Changing a minibinder's side chains against a winged helix-turn-helix regulator

The target is a winged helix-turn-helix transcriptional regulator from an unclassified Allokutzneria.

Target sequence: MAGDFWSGVTDAAHKLRGEWVPAVLAALADGRPHRFTELATTMRDNEKRRGGRVLHDAVLVRTLERMEINGLVARVERPGAFSRVVTYQLTDEGKSLIAALGPIGDWARRA

Starting binder: MTRIERLIQDALDNKGPNTPREVEILFDILEENEADASPADKPAISRGYAFLERVAANNPELREAYDRLVARRRAA

This is the structural model for those sequences.
């Protein structure tokens, strides 16, 4: 039981590792599909409010790949009114992780 | 610098793309920009595809991914 608990904590920490992983989760938290350019714009706008780390598209590309491998983000082709569109959205696992982070965020704000 | 030129430069500065998935994601971005492109954007988009083709030429695993994406694009 204790090993299963700490194994789970370690897995979660691994999935959250990456400079931009929390920012991607935040940008996808509305549960909607986002095109890459929309996602990048949202993340850059959010970052302006926090003092301006620079998001490079190549880093976002690699971050999305890692988050797909870790089961948090799905790359999805969706039918559009006029053309095929590729989007990114949270998986059910990604949504569950965000929900699980609520108590952790509450804890961090008290500290 | 145009968005596509920045995309290419960022990839070079970060020594990528290095995986088939990275190639696929960059290809998807080019398709996204192509769908919304003005005539003024076409030269930069063409350079983006040329960049991916050159990267693919240098690496057999990336070549397989690139060839599948080209085939997919033609079928669409």
């Amino acid at each position: 039981m204790a090993g299963d608990f700490w194994s789970g904590v370690t897995d979660a920490a691994h999935k959250l590792r990456g400079e931009w992983v929390p920012a991607v989760l935040a940008a996808l938290a509305d549960g909607r599909p986002h095109r890459f350019t929309e996602l990048a714009t949202t993340m850059r706008d959010n970052e302006k409010r926090r003092g301006g780390r620079v998001l490079h598209d190549a880093v976002l590309v690699r971050t999305l790949e890692r988050m797909e491998i870790n089961g948090l983000v799905a790359r999805v082709e969706r039918p559009g009114a006029f053309s095929r569109v590729v989007t990114y959205q949270l998986t059910d696992e990604g949504k569950s992780l965000i929900a699980a982070l609520g108590p952790i965020g509450d804890w961090a704000r008290r500290a | 610098m145009t968005r596509i030129e920045r995309l290419i430069q960022d990839a070079l500065d970060n020594k990528g793309p290095n995986t088939p998935r990275e190639v696929e994601i960059l290809f998807d971005i080019l398709e996204e920009n192509e769908a919304d492109a003005s005539p003024a954007d076409k030269p930069a988009i063409s350079r983006g595809y040329a960049f991916l083709e050159r990267v693919a030429a240098n690496n057999p695993e990336l070549r397989e991914a690139y060839d599948r994406l080209v085939a997919r694009r033609r079928a669409a």

All structures and binding effects here are computed rather than measured, and they may be mistaken.

Owing to D28->E + N33->Q, the predicted complex is about as stable as before, so the starting binder remains the baseline. The longer E28 keeps the salt bridge to target R75 and the packing on V86, and adds a hydrogen bond to Y88, while binder E24 stops packing on R75. Position 33 only grazes target T37 either way.

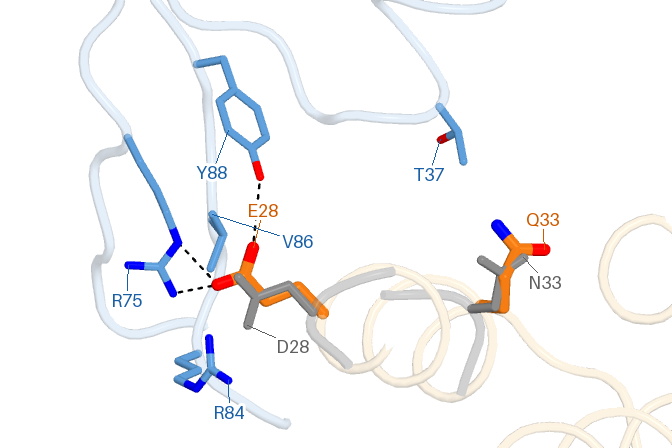
D28->E + N33->Q near target T37, R75, V86 and Y88, with old side chains gray, new ones orange and target residues blue. These views use one predicted model apiece and draw its polar contacts as dashes; some don't hold up in repeat predictions, and the text doesn't count them.

R3->Y + R72->L, when placed in the baseline, favorably shifts predicted binding and is carried forward. In helix 1, R3 pairs with target D57 but sits near the positive R44; tyrosine instead hydrogen-bonds to D57 and packs against it. In helix 4, L72 keeps the packing on target R84 without bringing positive charge near it or R75. Relief of repulsion at either site may explain the gain.

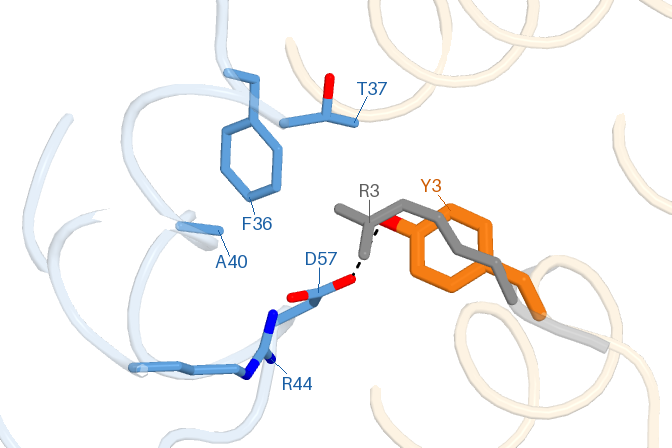
R3->Y beside target T37, R44 and D57.

In this model, I25->D + A56->V + R68->E appears to leave the binder far worse at binding, with no reliable placement on the target. Binder I25, in helix 2, rests on target F36 and V61, a greasy patch that probably tolerates a charge poorly. Binder A56 has no consistent contact, and R68 lies near target R75.

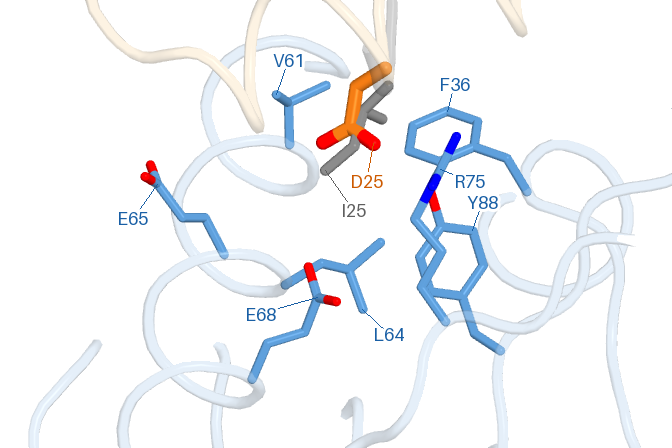
I25->D overlaid on the baseline pose, near target F36, V61 and E65.

K15->L + E24->Q + L69->M strongly disfavors predicted binding. Loop residue K15 hydrogen-bonds to target R62 through the backbone, while binder E24 and L69 only brush the target. These contacts do not explain so large a loss.

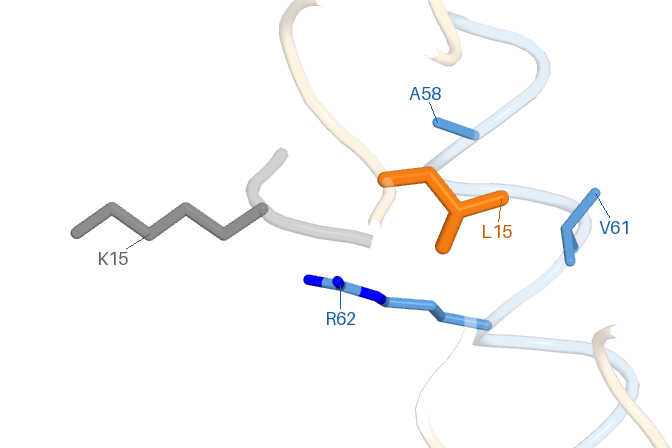
K15->L overlaid on the baseline pose, near target A58, V61 and R62.

Modelling of E22->D + E32->S + A76->F places it far below the baseline. Two helix 2 glutamates are shortened: E22, which forms a salt bridge to target R62 and packs on V61, and E32, which packs on target R35 and hydrogen-bonds to T37. The replacements may not reach these partners. Binder A76 hardly meets target F82.

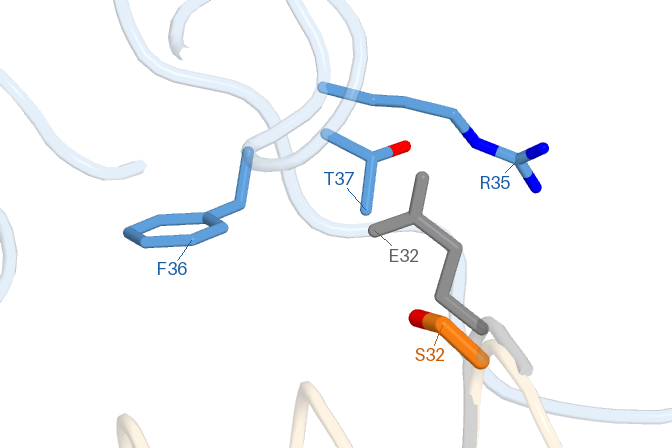
E32->S overlaid on the baseline pose, near target R35, F36 and T37.

Owing to N14->G + E22->D, the predicted complex weakens greatly. Glycine removes the side chain that lies on target A58 and may loosen the end of helix 1. Aspartate at binder position 22 again keeps the charge but shortens the reach toward target R62.

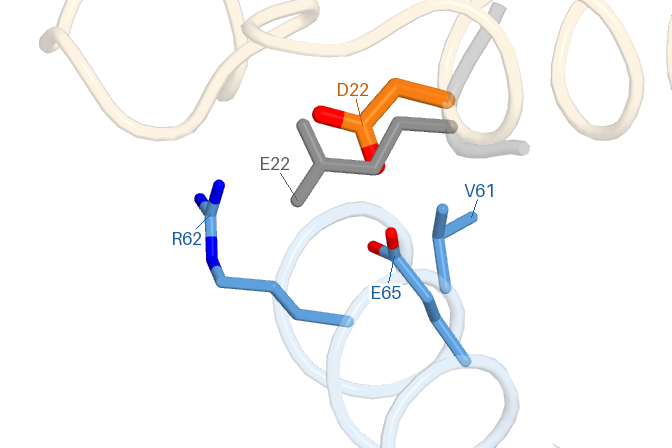
E22->D beside target V61, R62 and E65.

L7->N + T19->I + D28->A shifts predicted binding very unfavorably. Binder L7 packs on target D57, loop residue T19 hydrogen-bonds to target E65, and D28 pairs with target R75 and R84. The mutant alters all three and has no dependable pose, so the loss cannot be assigned to one.

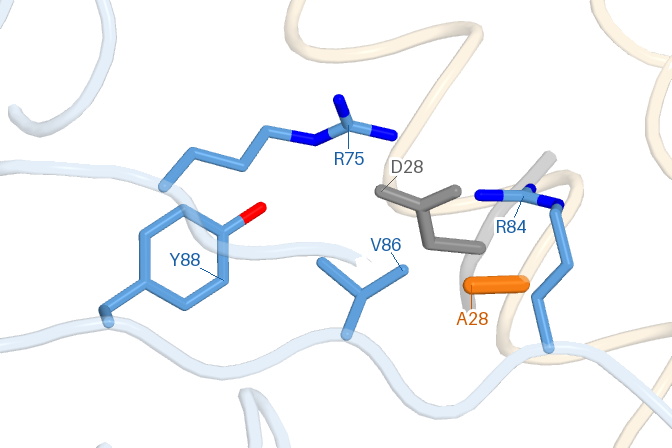
D28->A overlaid on the baseline pose, near target R75, R84 and V86.

In this model, E22->M + I29->S + E32->T appears to make a much poorer binder. Methionine has length but no charge for target R62, serine offers target F36 less nonpolar surface than I29 does, and threonine shortens the reach to T37. All three lie along helix 2.

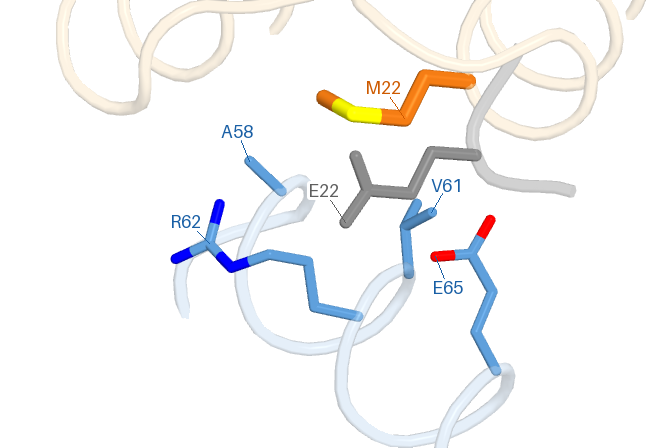
E22->M beside target V61, R62 and E65.

Y3->K + L7->R + D28->E disfavors predicted binding. D28->E was tolerated earlier, which points toward helix 1. Binder Y3 and L7 both pack on target D57. Positive replacements might seem to suit that acid, but they may sacrifice packing and bring back repulsion from target R44.

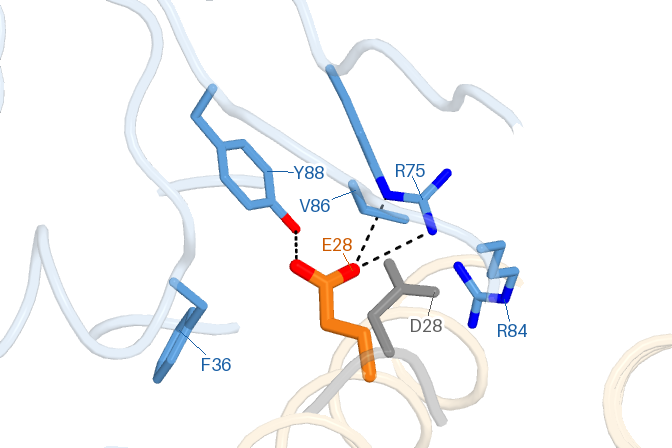
D28->E beside target R75, R84, V86 and Y88.

Modelling of E22->R + L26->A + D28->E puts it far beneath the baseline. Reversing the charge at binder position 22 would turn the attraction to target R62 into repulsion, a likely cause. Binder L26 only skims target V61, though trimming it could disturb the binder's own packing.

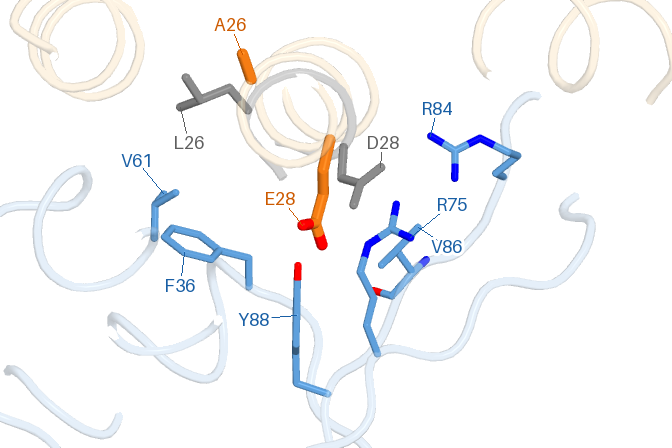
D28->E + L26->A overlaid on the baseline pose, near target V61, R75 and V86.

Owing to A11->Y + T19->S + K42->S, the predicted complex weakens and its pose becomes uncertain. Tyrosine adds bulk where binder A11 just reaches target A58. Serine keeps the hydroxyl of T19 but drops a methyl that may help it pack on target E65. Binder K42 has no lasting contact.

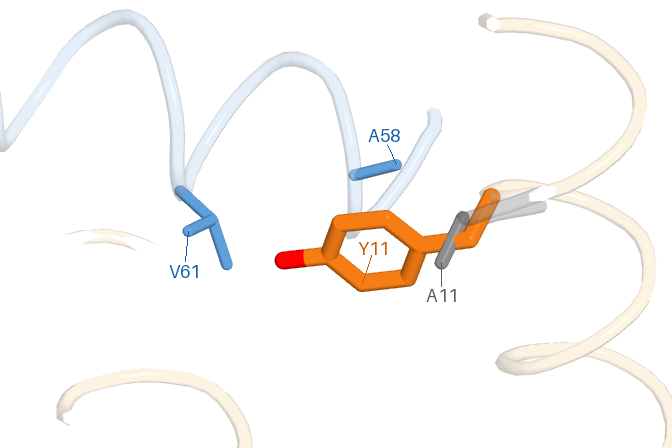
A11->Y beside target A58 and V61.

D28->Q + E32->I shifts predicted binding sharply for the worse. The mutant removes two negative charges facing target R75, R84 and R35. Isoleucine also cannot make the side-chain hydrogen bond from binder position 32 to target T37.

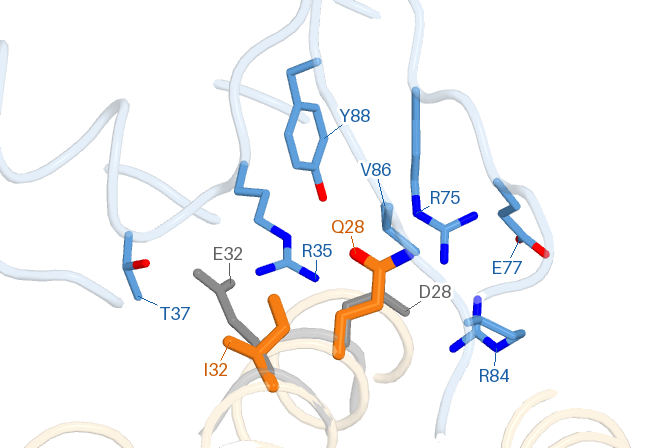
E32->I + D28->Q overlaid on the baseline pose, near target R35, T37, R75 and R84.

In this model, A11->Y + N18->D + A35->E appears to improve binding, and it becomes the baseline. All three positions previously made only glancing contact. Now Y11 packs on target A58 and V61, loop residue D18 pairs with target R62, and E35 pairs with target R35 while lying against F82. Binder N14 loses its packing on A58. The earlier loss with A11->Y therefore probably involved its companion changes.

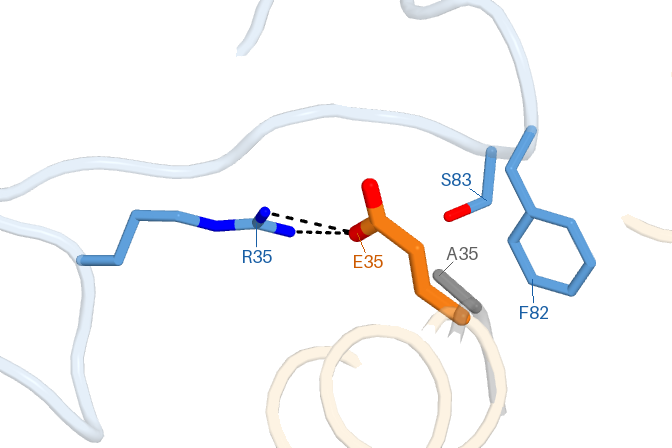
A35->E beside target R35, F82 and S83.

N14->E + I25->S + D28->H strongly favors predicted binding and is kept. Where N14 had little contact, E14 hydrogen-bonds to target H56, packs on A58 and V59, and makes a backbone hydrogen bond to R62. It may be taking over from binder D10 and K15, which lose their hydrogen bonds to H56 and R62; Y11 also leaves V61. S25 still packs on target V61, and H28 retains V86 without the salt bridges of D28. Neither a large hydrophobe at 25 nor an acid at 28 seems essential here.

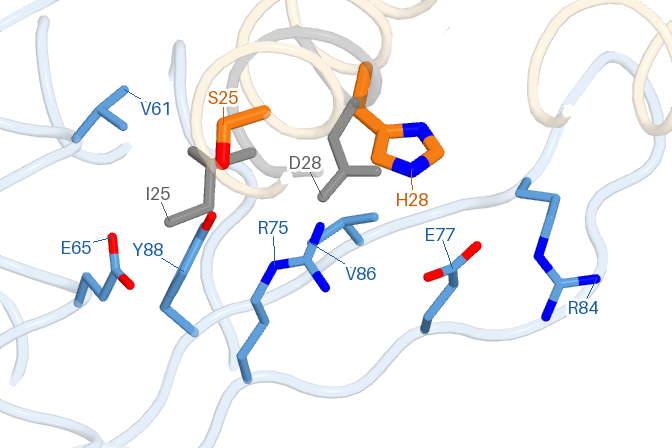
D28->H + I25->S beside target V61, R75, R84 and V86.

Modelling of D10->N + R21->N + E35->I ranks it far below the baseline. Asparagine cannot keep the salt bridge from binder R21 to target E68, nor isoleucine the one from binder E35 to target R35. These losses may outweigh any relief from neutralizing D10, which sits near the acidic target D57 and hydrogen-bonds to its backbone.

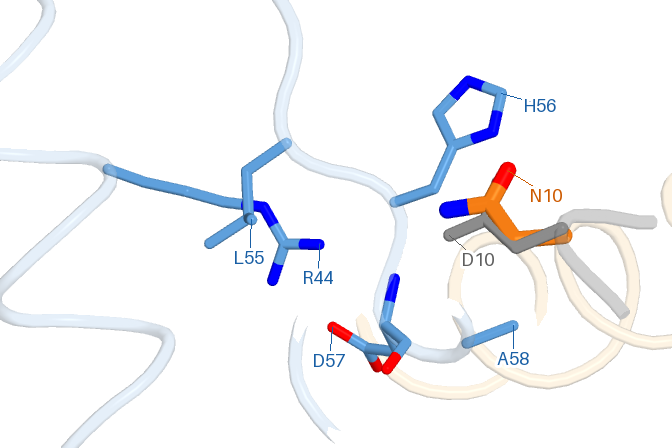
D10->N overlaid on the baseline pose, near target H56, D57 and A58.

Owing to Q9->E + N58->G + L72->R, the predicted complex strengthens, and the mutant is kept. Binder positions 9 and 58 make no persistent contact before or after. L72 has by now lost touch with the target, whereas the restored arginine forms a salt bridge to target E77 and packs on R84 despite their like charges. This is the likeliest source of the gain, and it suggests that a residue's value depends on its surroundings.

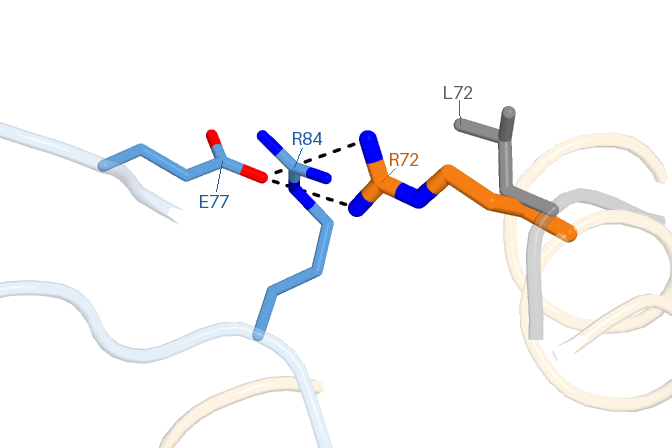
L72->R beside target E77 and R84.

This last mutant is the best overall, with a confidently modelled interface and far better predicted binding than the start: MTYIERLIEDYLDEKGPDTPREVESLFHILEENEEDASPADKPAISRGYAFLERVAAGNPELREAYDRLVARRRAA

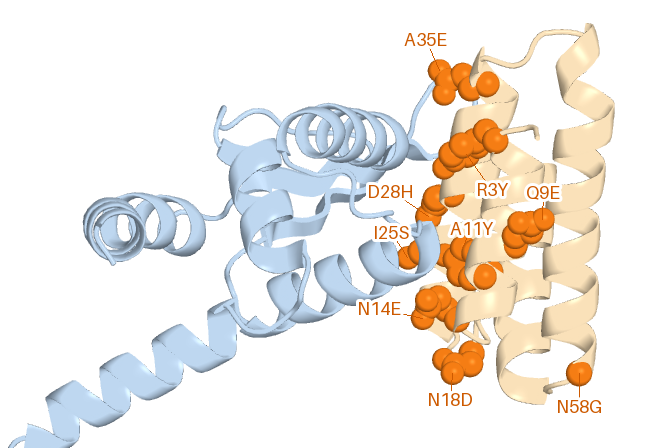
The final complex, with the target pale blue, the binder pale orange and side chains that differ from the start as orange spheres.

The predictions favor long acids on helix 2: binder E22 for target R62, E32 for R35 and T37, and E35 for R35 and F82. Loop residue D18 gives R62 another partner, while arginines at binder positions 21 and 72 meet target E68 and E77. Between these charges, hydrophobic I29 rests on target F36, and neutral S25 and H28 suffice against V61 and V86. On helix 1, the favored arrangement has Y3, L7 and D10 around target D57, Y11 on A58, and E14 reaching H56.

The predictions argue against shortening, neutralizing or reversing binder E22, replacing E32 or T19, putting an acid at 25, or placing positive charges at 3 and 7. Every mutant combines changes, so these preferences are inferences rather than isolated effects.